An arginine on one strand of the target offers a binder both a positive charge to pair with and a long side chain to lean against. That target is a methylase from Flavobacteriia involved in ubiquinone and menaquinone biosynthesis, and the binder is a nanobody. Every structure and ranking below comes from prediction, with no affinity measured.

Target sequence: MNHSETFDLLGNVDIYVIDQILKGRYEHGQSILDAGCGTGRNLKWFYQNDFNIYGIDVDAQRIAVAKEIYPKASENFIVGELDNLPYEDHSFDHLLCCAVLHFAQSETHFNKMIAELFRVLKPSGTLLIRVASDIGLNDKKPFVQDGSSKEIAGFYITRSIISKISEEYPLALIEPVKTTNVQDIRVMTTLVFQKTL

Starting nanobody: QVQLQESGGGLVQPGGSLRLSCAASGFRFSHHEMSWVRQAPGEGREWVSSILNDGKRAFYAKSVKGRFTIARDNVKNTLYLLMDSLKSDDTAVYYCAKDDSYDPKGLDSWGQGTQVTVSS

In silico complex, binder last:
């Protein structure tokens, strides 16, 4: 299998979604929500492998494309915000929330989004978060991409915020906190939670 | 090494047009969503437009939709932005940017930018 054939199988997926797939987190027939899905770039493998896929994003243009890419699941892609998810409690076996939470307007807004992700996750379900952080920057502030903010503006998580999540919710980290540091400019932190209750 | 080289900026009157180009090398251009991002003086970076790797599906910020057109040439590894009906609010440095496999919806590689100035 050459690189083009590999790309056809996986698409332009987040490498840490592949990592979780290879660890056996996800079983056929389970339901998965991509919270902040964009065009659904992280859902290709799940779609091809008998998962019940769902996507939500504020960007109606990207949701329209996701519906075209995933026609069998097109009704499962909706325009909406993460701080008020239009799903019942305990709806999903797994959640992806990749490169979204650093667009929070404040820590209060971040906490509302976390509360909703926790609410819709089934007990024993897993939550993969990939988010901008300051971890490993030795008191430097990270650059956070923001379509409307100044260069130093924008939300990012800290170790204190991570600890607060585990204190406030029955969400346990089932892997060490992992961080990818790009030239001390931008840091992406990977969190893998499991809902214990 | 990823390289992105923007060109085609300049001074233009309100209502005028410009075509920006971005030459890309050091990565498999056709496997990546590509974006234009701009930065006005004293402002943060603002996403302008993105185009999927197939060159057929494009997305636009509300402020530019209907005036700007993004395109790509996967044979020449070049990204384009055709800007029509330019306004003074479009004055900015325009950057070509590549998506990031480690930061979904993030952008990890940027050109040096090209200045667009719309004089009132």
């Amino acid at each position: 299998m050459n690189h083009s054939e590999t790309f056809d199988l996986l698409g332009n997926v987040d490498i840490y979604v592949i990592d979780q797939i290879l660890k056996g987190r996800y079983e056929h027939g389970q339901s998965i929500l991509d919270a902040g899905c964009g065009t659904g770039r992280n859902l290709k493998w799940f779609y091809q492998n008998d998962f019940n896929i769902y996507g939500i994003d504020v960007d109606a243009q990207r949701i329209a494309v996701a519906k075209e890419i995933y026609p069998k699941a097109s009704e499962n892609f909706i325009v909406g915000e993460l701080d008020n998810l239009p799903y019942e409690d305990h709806s999903f076996d797994h959640l992806l929330c990749c490169a979204v939470l650093h667009f929070a307007q404040s820590e209060t807004h971040f906490n509302k989004m976390i509360a909703e992700l926790f609410r819709v996750l089934k007990p024993s379900g897993t939550l993969l978060i990939r988010v901008a952080s300051d971890i490993g920057l030795n008191d430097k502030k990270p650059f956070v991409q923001d379509g409307s903010s100044k260069e130093i503006a924008g939300f990012y998580i800290t170790r204190s915020i991570i600890s607060k999540i585990s204190e406030e919710y029955p969400l346990a980290l089932i892997e060490p906190v992992k961080t990818t540091n790009v030239q001390d400019i931008r840091v992406m932190t990977t969190l893998v939670f499991q809902k214990t209750l | 090494q990823v390289q992105l080289q923007e060109s085609g900026g300049g001074l233009v009157q309100p209502g005028g047009s410009l075509r920006l180009s971005c030459a890309a090398s050091g990565f498999r251009f056709s496997h990546h969503e590509m974006s234009w991002v701009r930065q006005a003086p004293g402002e943060g970076r603002e996403w302008v437009s993105s185009i999927l790797n197939d060159g057929k599906r494009a997305f636009y910020a509300k402020s530019v939709k209907g005036r700007f057109t993004i395109a790509r040439d996967n044979v020449k590894n070049t990204l384009y932005l055709l800007m029509d009906s330019l306004k003074s609010d479009d004055t900015a440095v325009y950057y070509c940017a590549k998506d990031d496999s480690y930061d979904p919806k993030g952008l990890d590689s940027w050109g040096q930018g090209t200045q667009v100035t719309v004089s009132s």

Numbering is sequential along each chain and follows no antibody scheme. In the starting model, that arginine, Arg186, pairs with Asp103 in CDR3, the nanobody's third binding loop. CDR2 lies against the target helix carrying Gln61, Arg62 and Val65, while CDR1 reaches the target's His3, Phe7 and Arg62. Each design edits the running best, beginning with this nanobody.

## Design 1: R28K and P104N

Arg28 in CDR1 rests against the target's His3 and hydrogen-bonds to it, while Pro104 in CDR3 touches the target's Arg41 and Ala99. With lysine and asparagine in their places, predicted affinity decreases sharply. No reliable pose emerges. Losing proline's rigidity may unsettle the loop, but the two edits cannot be judged separately.

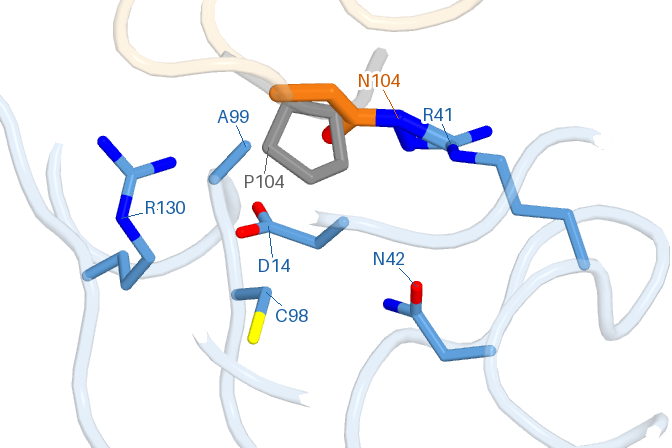
P104N is shown near Arg41, Ala99 and Arg130, with the old side chain gray, the new one orange and these target residues blue. The close-ups each come from a single predicted structure, whose polar contacts are dashed; a bond that most other predictions lack is treated as absent in the text.

## Design 2: S101L

Ser101 in CDR3, which only grazes the target's Asn12 to Ile15 stretch and Arg41, becomes leucine. The result is a large predicted loss. The nanobody cannot be placed with confidence, perhaps because this spot has little room for a larger side chain.

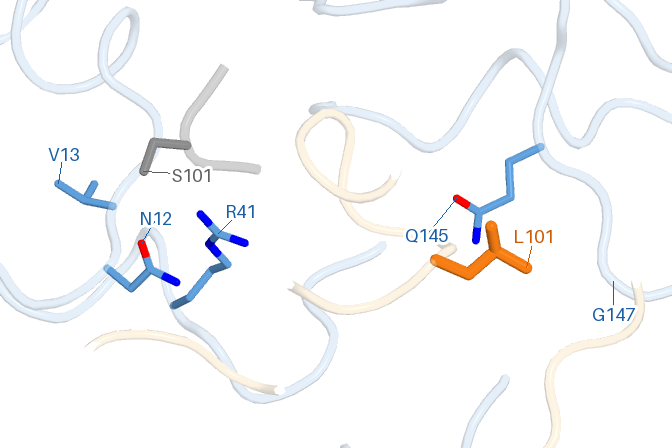
S101L is laid onto the earlier pose, near the target's Asn12, Val13 and Arg41.

## Design 3: S101Y

The same serine, lightly touching the target around Asn12, now becomes tyrosine. This design ranks far worse than the start. It also lacks a dependable pose, so keeping a hydroxyl seems to be no help when it sits on a bulky ring.

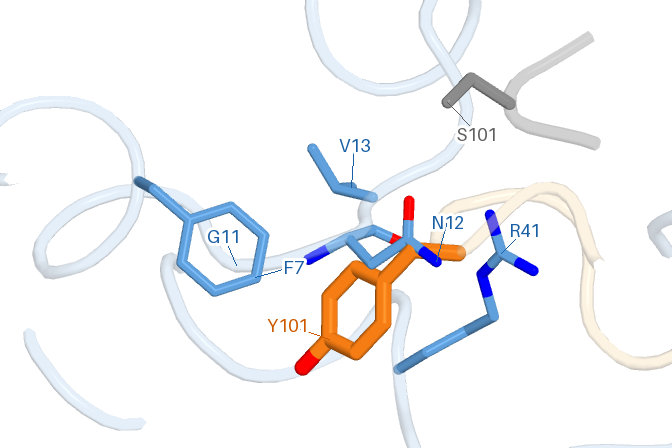
S101Y is overlaid on the earlier pose, beside the target's Phe7, Asn12 and Arg41.

## Design 4: R28T and S101Q

Threonine replaces Arg28, the partner of the target's His3, and glutamine replaces Ser101 near the target's Asn12. The pair comes out far behind in the prediction. There is no trustworthy pose to inspect. Crowding at position 101 would fit all three replacements there, although R28T may contribute.

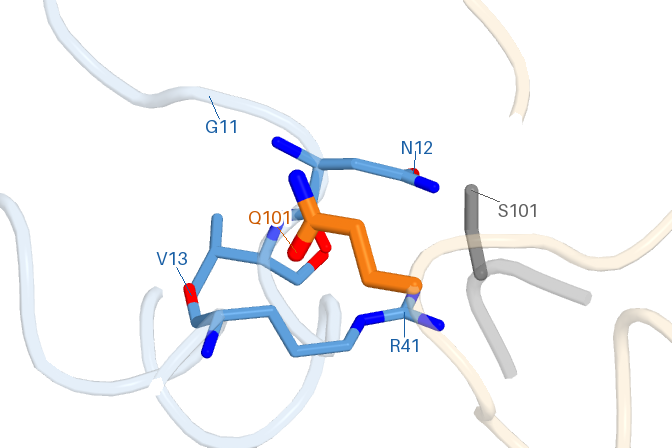
S101Q is placed on the earlier pose, with the target's Asn12, Val13 and Arg41.

## Design 5: D103S

Asp103 in CDR3 forms a salt bridge with the target's Arg186 and also lies against its Met188. A serine here is far inferior by the score, so the start remains the running best. The model finds no convincing pose, suggesting that the starting interface leans heavily on this charge pair.

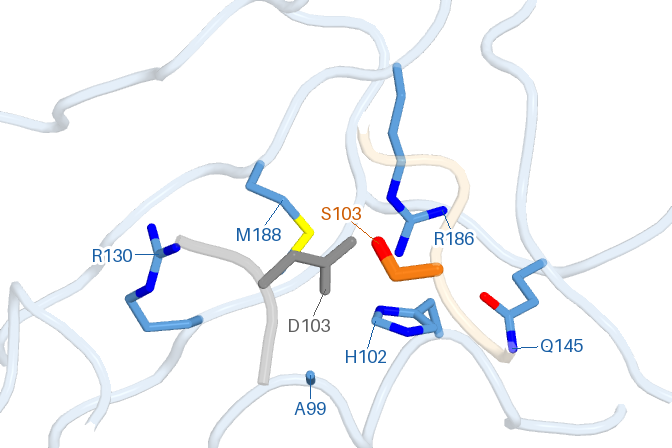
D103S is laid onto the earlier pose, near the target's His102, Arg186 and Met188.

## Design 6: R57Y

Arg57 in CDR2 touches Val65 on the target helix and forms a salt bridge with nearby Glu68. With tyrosine there, predicted affinity increases greatly, and this design becomes the running best. Tyr57 gives up the salt bridge but stays against Val65, and the nanobody's Lys105 gains contact with the target's Ala99 and Val100. A broad ring probably covers this hydrophobic part of the helix better than a flexible, charged chain.

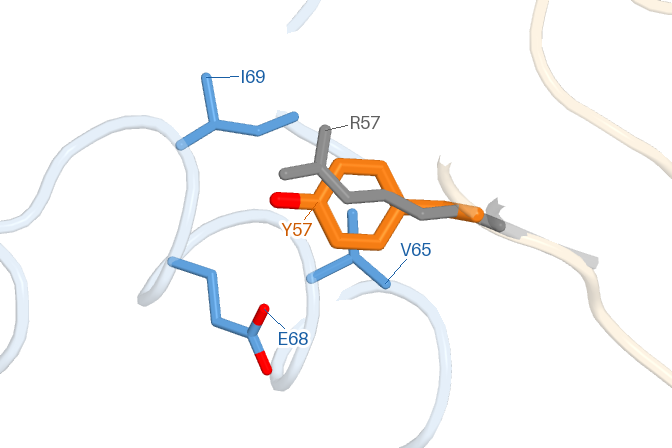
R57Y is shown with the target's Val65, Glu68 and Ile69.

## Design 7: D103R

With Tyr57 carried forward, arginine replaces Asp103, reversing the charge that faces the target's Arg186. Predicted affinity is essentially unchanged, and the edit is not kept. Arg103 finds no lasting partner, and the nanobody shifts, losing hydrogen bonds to the target's Asn12 and Arg130. Tyr57 may have made the interface less dependent on the salt bridge.

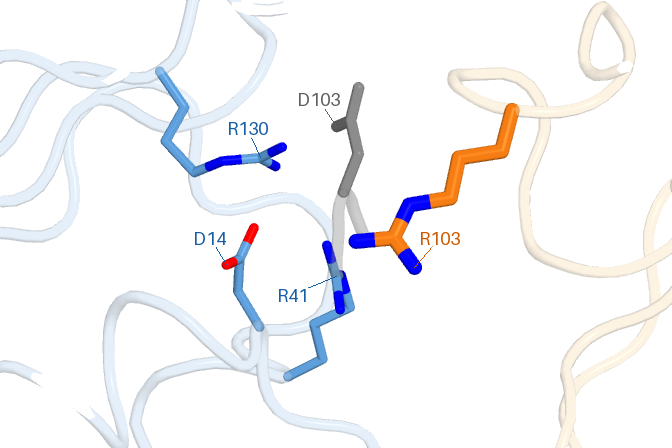
D103R is shown near the target's Asp14, Arg41 and Arg130, with the old binder laid onto the new pose.

## Design 8: H31F and D103E

His31 in CDR1, which touches the target's Phe7, becomes phenylalanine, while Asp103, paired with the target's Arg186, becomes glutamate. The design ranks about level with the running best, which stays. In a shifted pose, Phe31 reaches both His3 and Phe7 on the target, but Glu103 only brushes Arg130 and Arg186. The rearranged contacts bring no apparent net benefit.

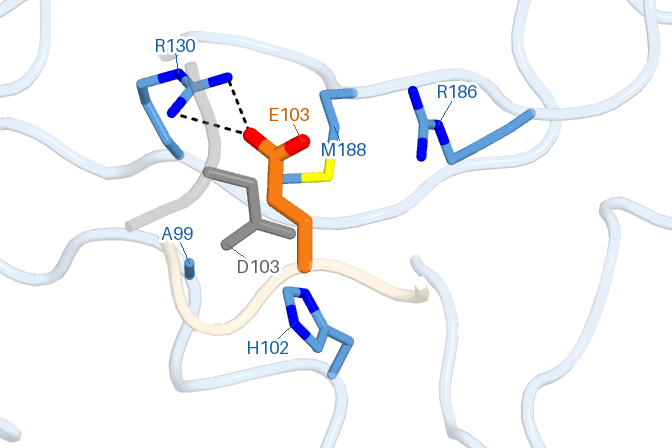
D103E appears among the target's His102, Arg130 and Arg186, with the old binder laid onto the new pose.

## Design 9: D103E

Here the aspartate paired with the target's Arg186 is lengthened to glutamate on its own. The prediction hardly moves, and the edit is set aside. Glu103 loses the salt bridge and merely skims the target's Arg130, Thr180 and Met188. The bridge again looks dispensable, and comparison with the previous design suggests that H31F adds little.

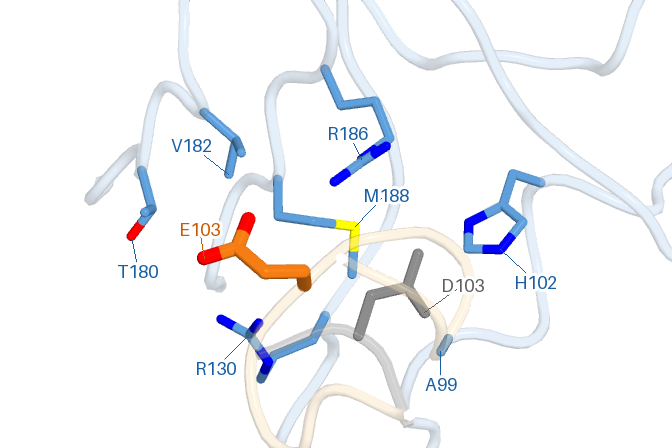
D103E is shown with the target's Arg130, Thr180, Arg186 and Met188.

## Design 10: Y57I

Tyr57, resting on the target's Val65, becomes isoleucine. A large predicted loss follows, so tyrosine stays. Ile57 still touches Val65, but the pose moves and the nanobody's Lys105 loses its hold on the target's Gly36, Asp57 and Ala99. Hydrophobicity alone seems insufficient, and the ring's reach and flat shape may help position the whole nanobody.

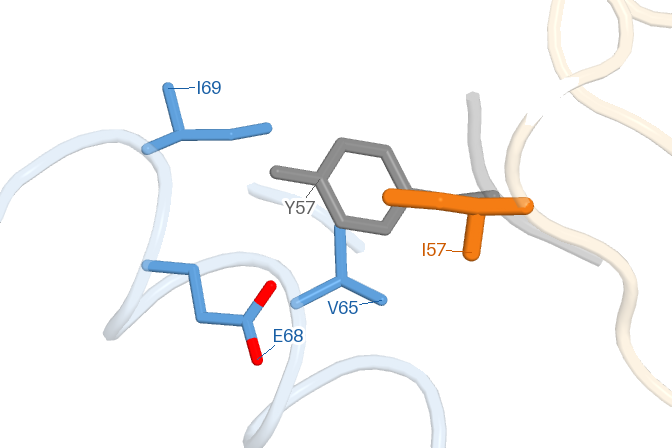
Y57I is shown beside the target's Val65, Glu68 and Ile69.

## Design 11: R28T and D99A

Arg28 hydrogen-bonds to the target's His3, and Asp99 in CDR3 to the target's Asn12. Changing them to threonine and alanine leaves predicted affinity about the same, and neither edit is kept. The pose shifts, with Thr28 scarcely reaching His3 and Ala99 holding no stable contact. Neither hydrogen bond appears essential.

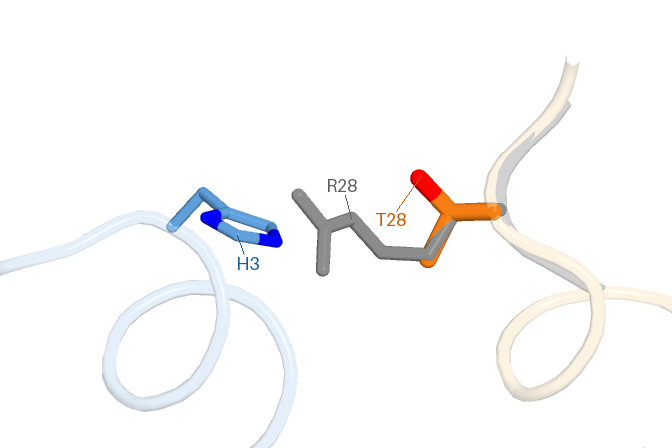
R28T is shown next to the target's His3.

## Design 12: D99G and D103G

Glycines replace Asp99 and Asp103, the partners of the target's Asn12 and Arg186. The design roughly ties with the running best and does not replace it. Neither glycine keeps a target contact, and in the altered pose the nanobody's Lys105 meets the target's Phe103. CDR3 seems able to settle in several similarly rated ways.

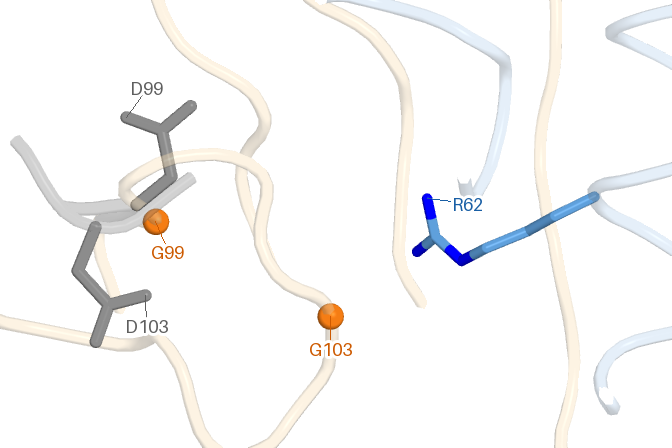
D103G and D99G are shown with the target's Arg62, with the old binder laid onto the new pose.

## Design 13: E33W

Glu33 in CDR1 forms a salt bridge with the target's Arg62. Tryptophan in its place ranks worse and is dropped. Trp33 hydrogen-bonds to the target's Asn12 and leans on its Arg41, but the nanobody moves, and the bridges to both Arg62 and Arg186 disappear. The new contacts probably fail to repay the lost charge pairing and the displacement.

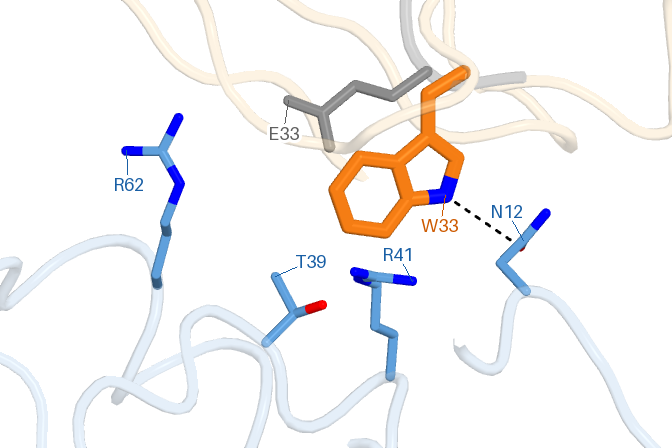
E33W is shown among the target's Asn12, Thr39, Arg41 and Arg62.

## Design 14: G106Y

Gly106 in CDR3, in faint contact with the target's Arg186, becomes tyrosine. This design comes out ahead in the prediction and is the new running best. Tyr106 lies against the target's Gln145 and Arg186. Elsewhere, the nanobody's Lys105 trades the target's Gly36 and Ala99 for Phe103, and its Asp99 lets go of the target's Asn12. The ring likely adds useful surface along side chains that glycine can hardly reach.

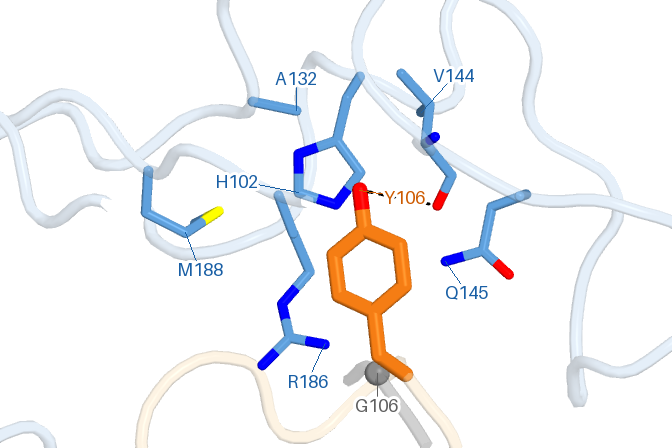
G106Y is shown with the target's Val144, Gln145, Arg186 and Met188.

## Design 15: R28I and D99A

Isoleucine replaces Arg28, still bonded to the target's His3, and alanine replaces Asp99, now without a regular target partner. Together they bring a predicted gain, and both join the running best. Ile28 only grazes His3, Ala99 has no persistent contact, and the nanobody's Asp103 slips off the target's Met188. These contacts do not explain the gain, and neither edit can be credited alone.

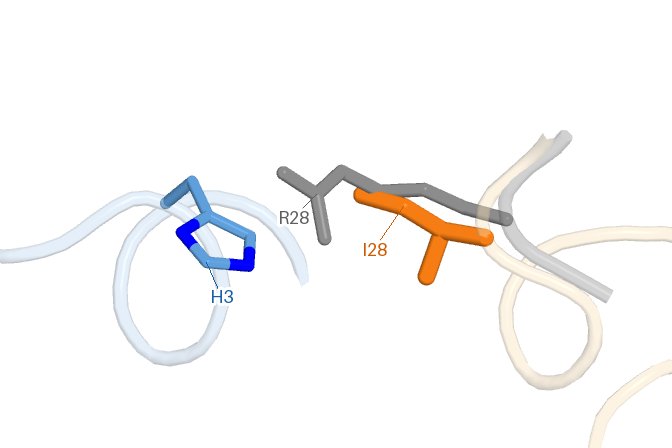
R28I is shown beside the target's His3.

## Design 16: F59W

Phe59 in CDR2 nestles among the target's Thr39, Gln61, Arg62 and Val65. Tryptophan here is far inferior by the score, so phenylalanine stays. Trp59 touches the same residues, and further contacts even appear elsewhere, leaving the loss without a clear cause. The larger ring may fit this niche less comfortably.

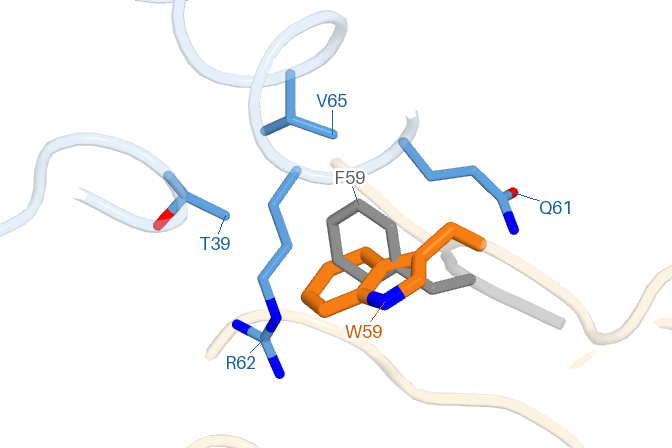
F59W is shown among the target's Thr39, Gln61, Arg62 and Val65.

## What this target wants from a binder

The overall best is design 15, which carries R28I, R57Y, D99A and G106Y. It ranks far better than the start, and its interface is predicted with confidence.

Final nanobody: QVQLQESGGGLVQPGGSLRLSCAASGFIFSHHEMSWVRQAPGEGREWVSSILNDGKYAFYAKSVKGRFTIARDNVKNTLYLLMDSLKSDDTAVYYCAKADSYDPKYLDSWGQGTQVTVSS

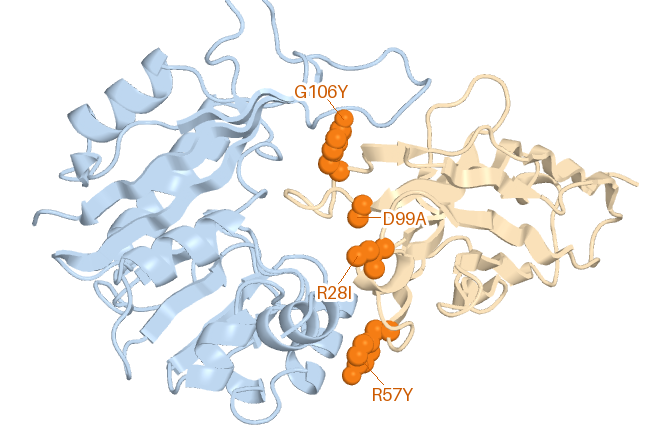
The final complex is shown with the target pale blue, the binder pale orange and the side chains that differ from the start as orange spheres.

The predictions favor aromatic side chains of particular sizes against the target helix. In the final model, the nanobody's Tyr57 covers the target's Val65, Glu68 and Ile69, while its Phe59 sits by Thr39, Gln61, Arg62 and Val65. Arginine or isoleucine at 57 and tryptophan at 59 all rank far worse. At binder position 33, a glutamate paired with the target's Arg62 is preferred to tryptophan.

In CDR3, the predictions favor tyrosine at 106 against the target's Arg186 and a small serine at 101. The nanobody's Tyr102 and Pro104 rest on the target's Ile15 and Arg41, respectively, though neither is tested alone. Its Asp100 and Asp103 both pair with Arg186, but position 103 tolerates several replacements once Tyr57 is present. Binder positions 28 and 99 need no charge.

The changes to avoid, by these predictions, are losing the ring at binder position 57 and adding bulk at 33, 59 or 101, even where a larger side chain brings new contacts.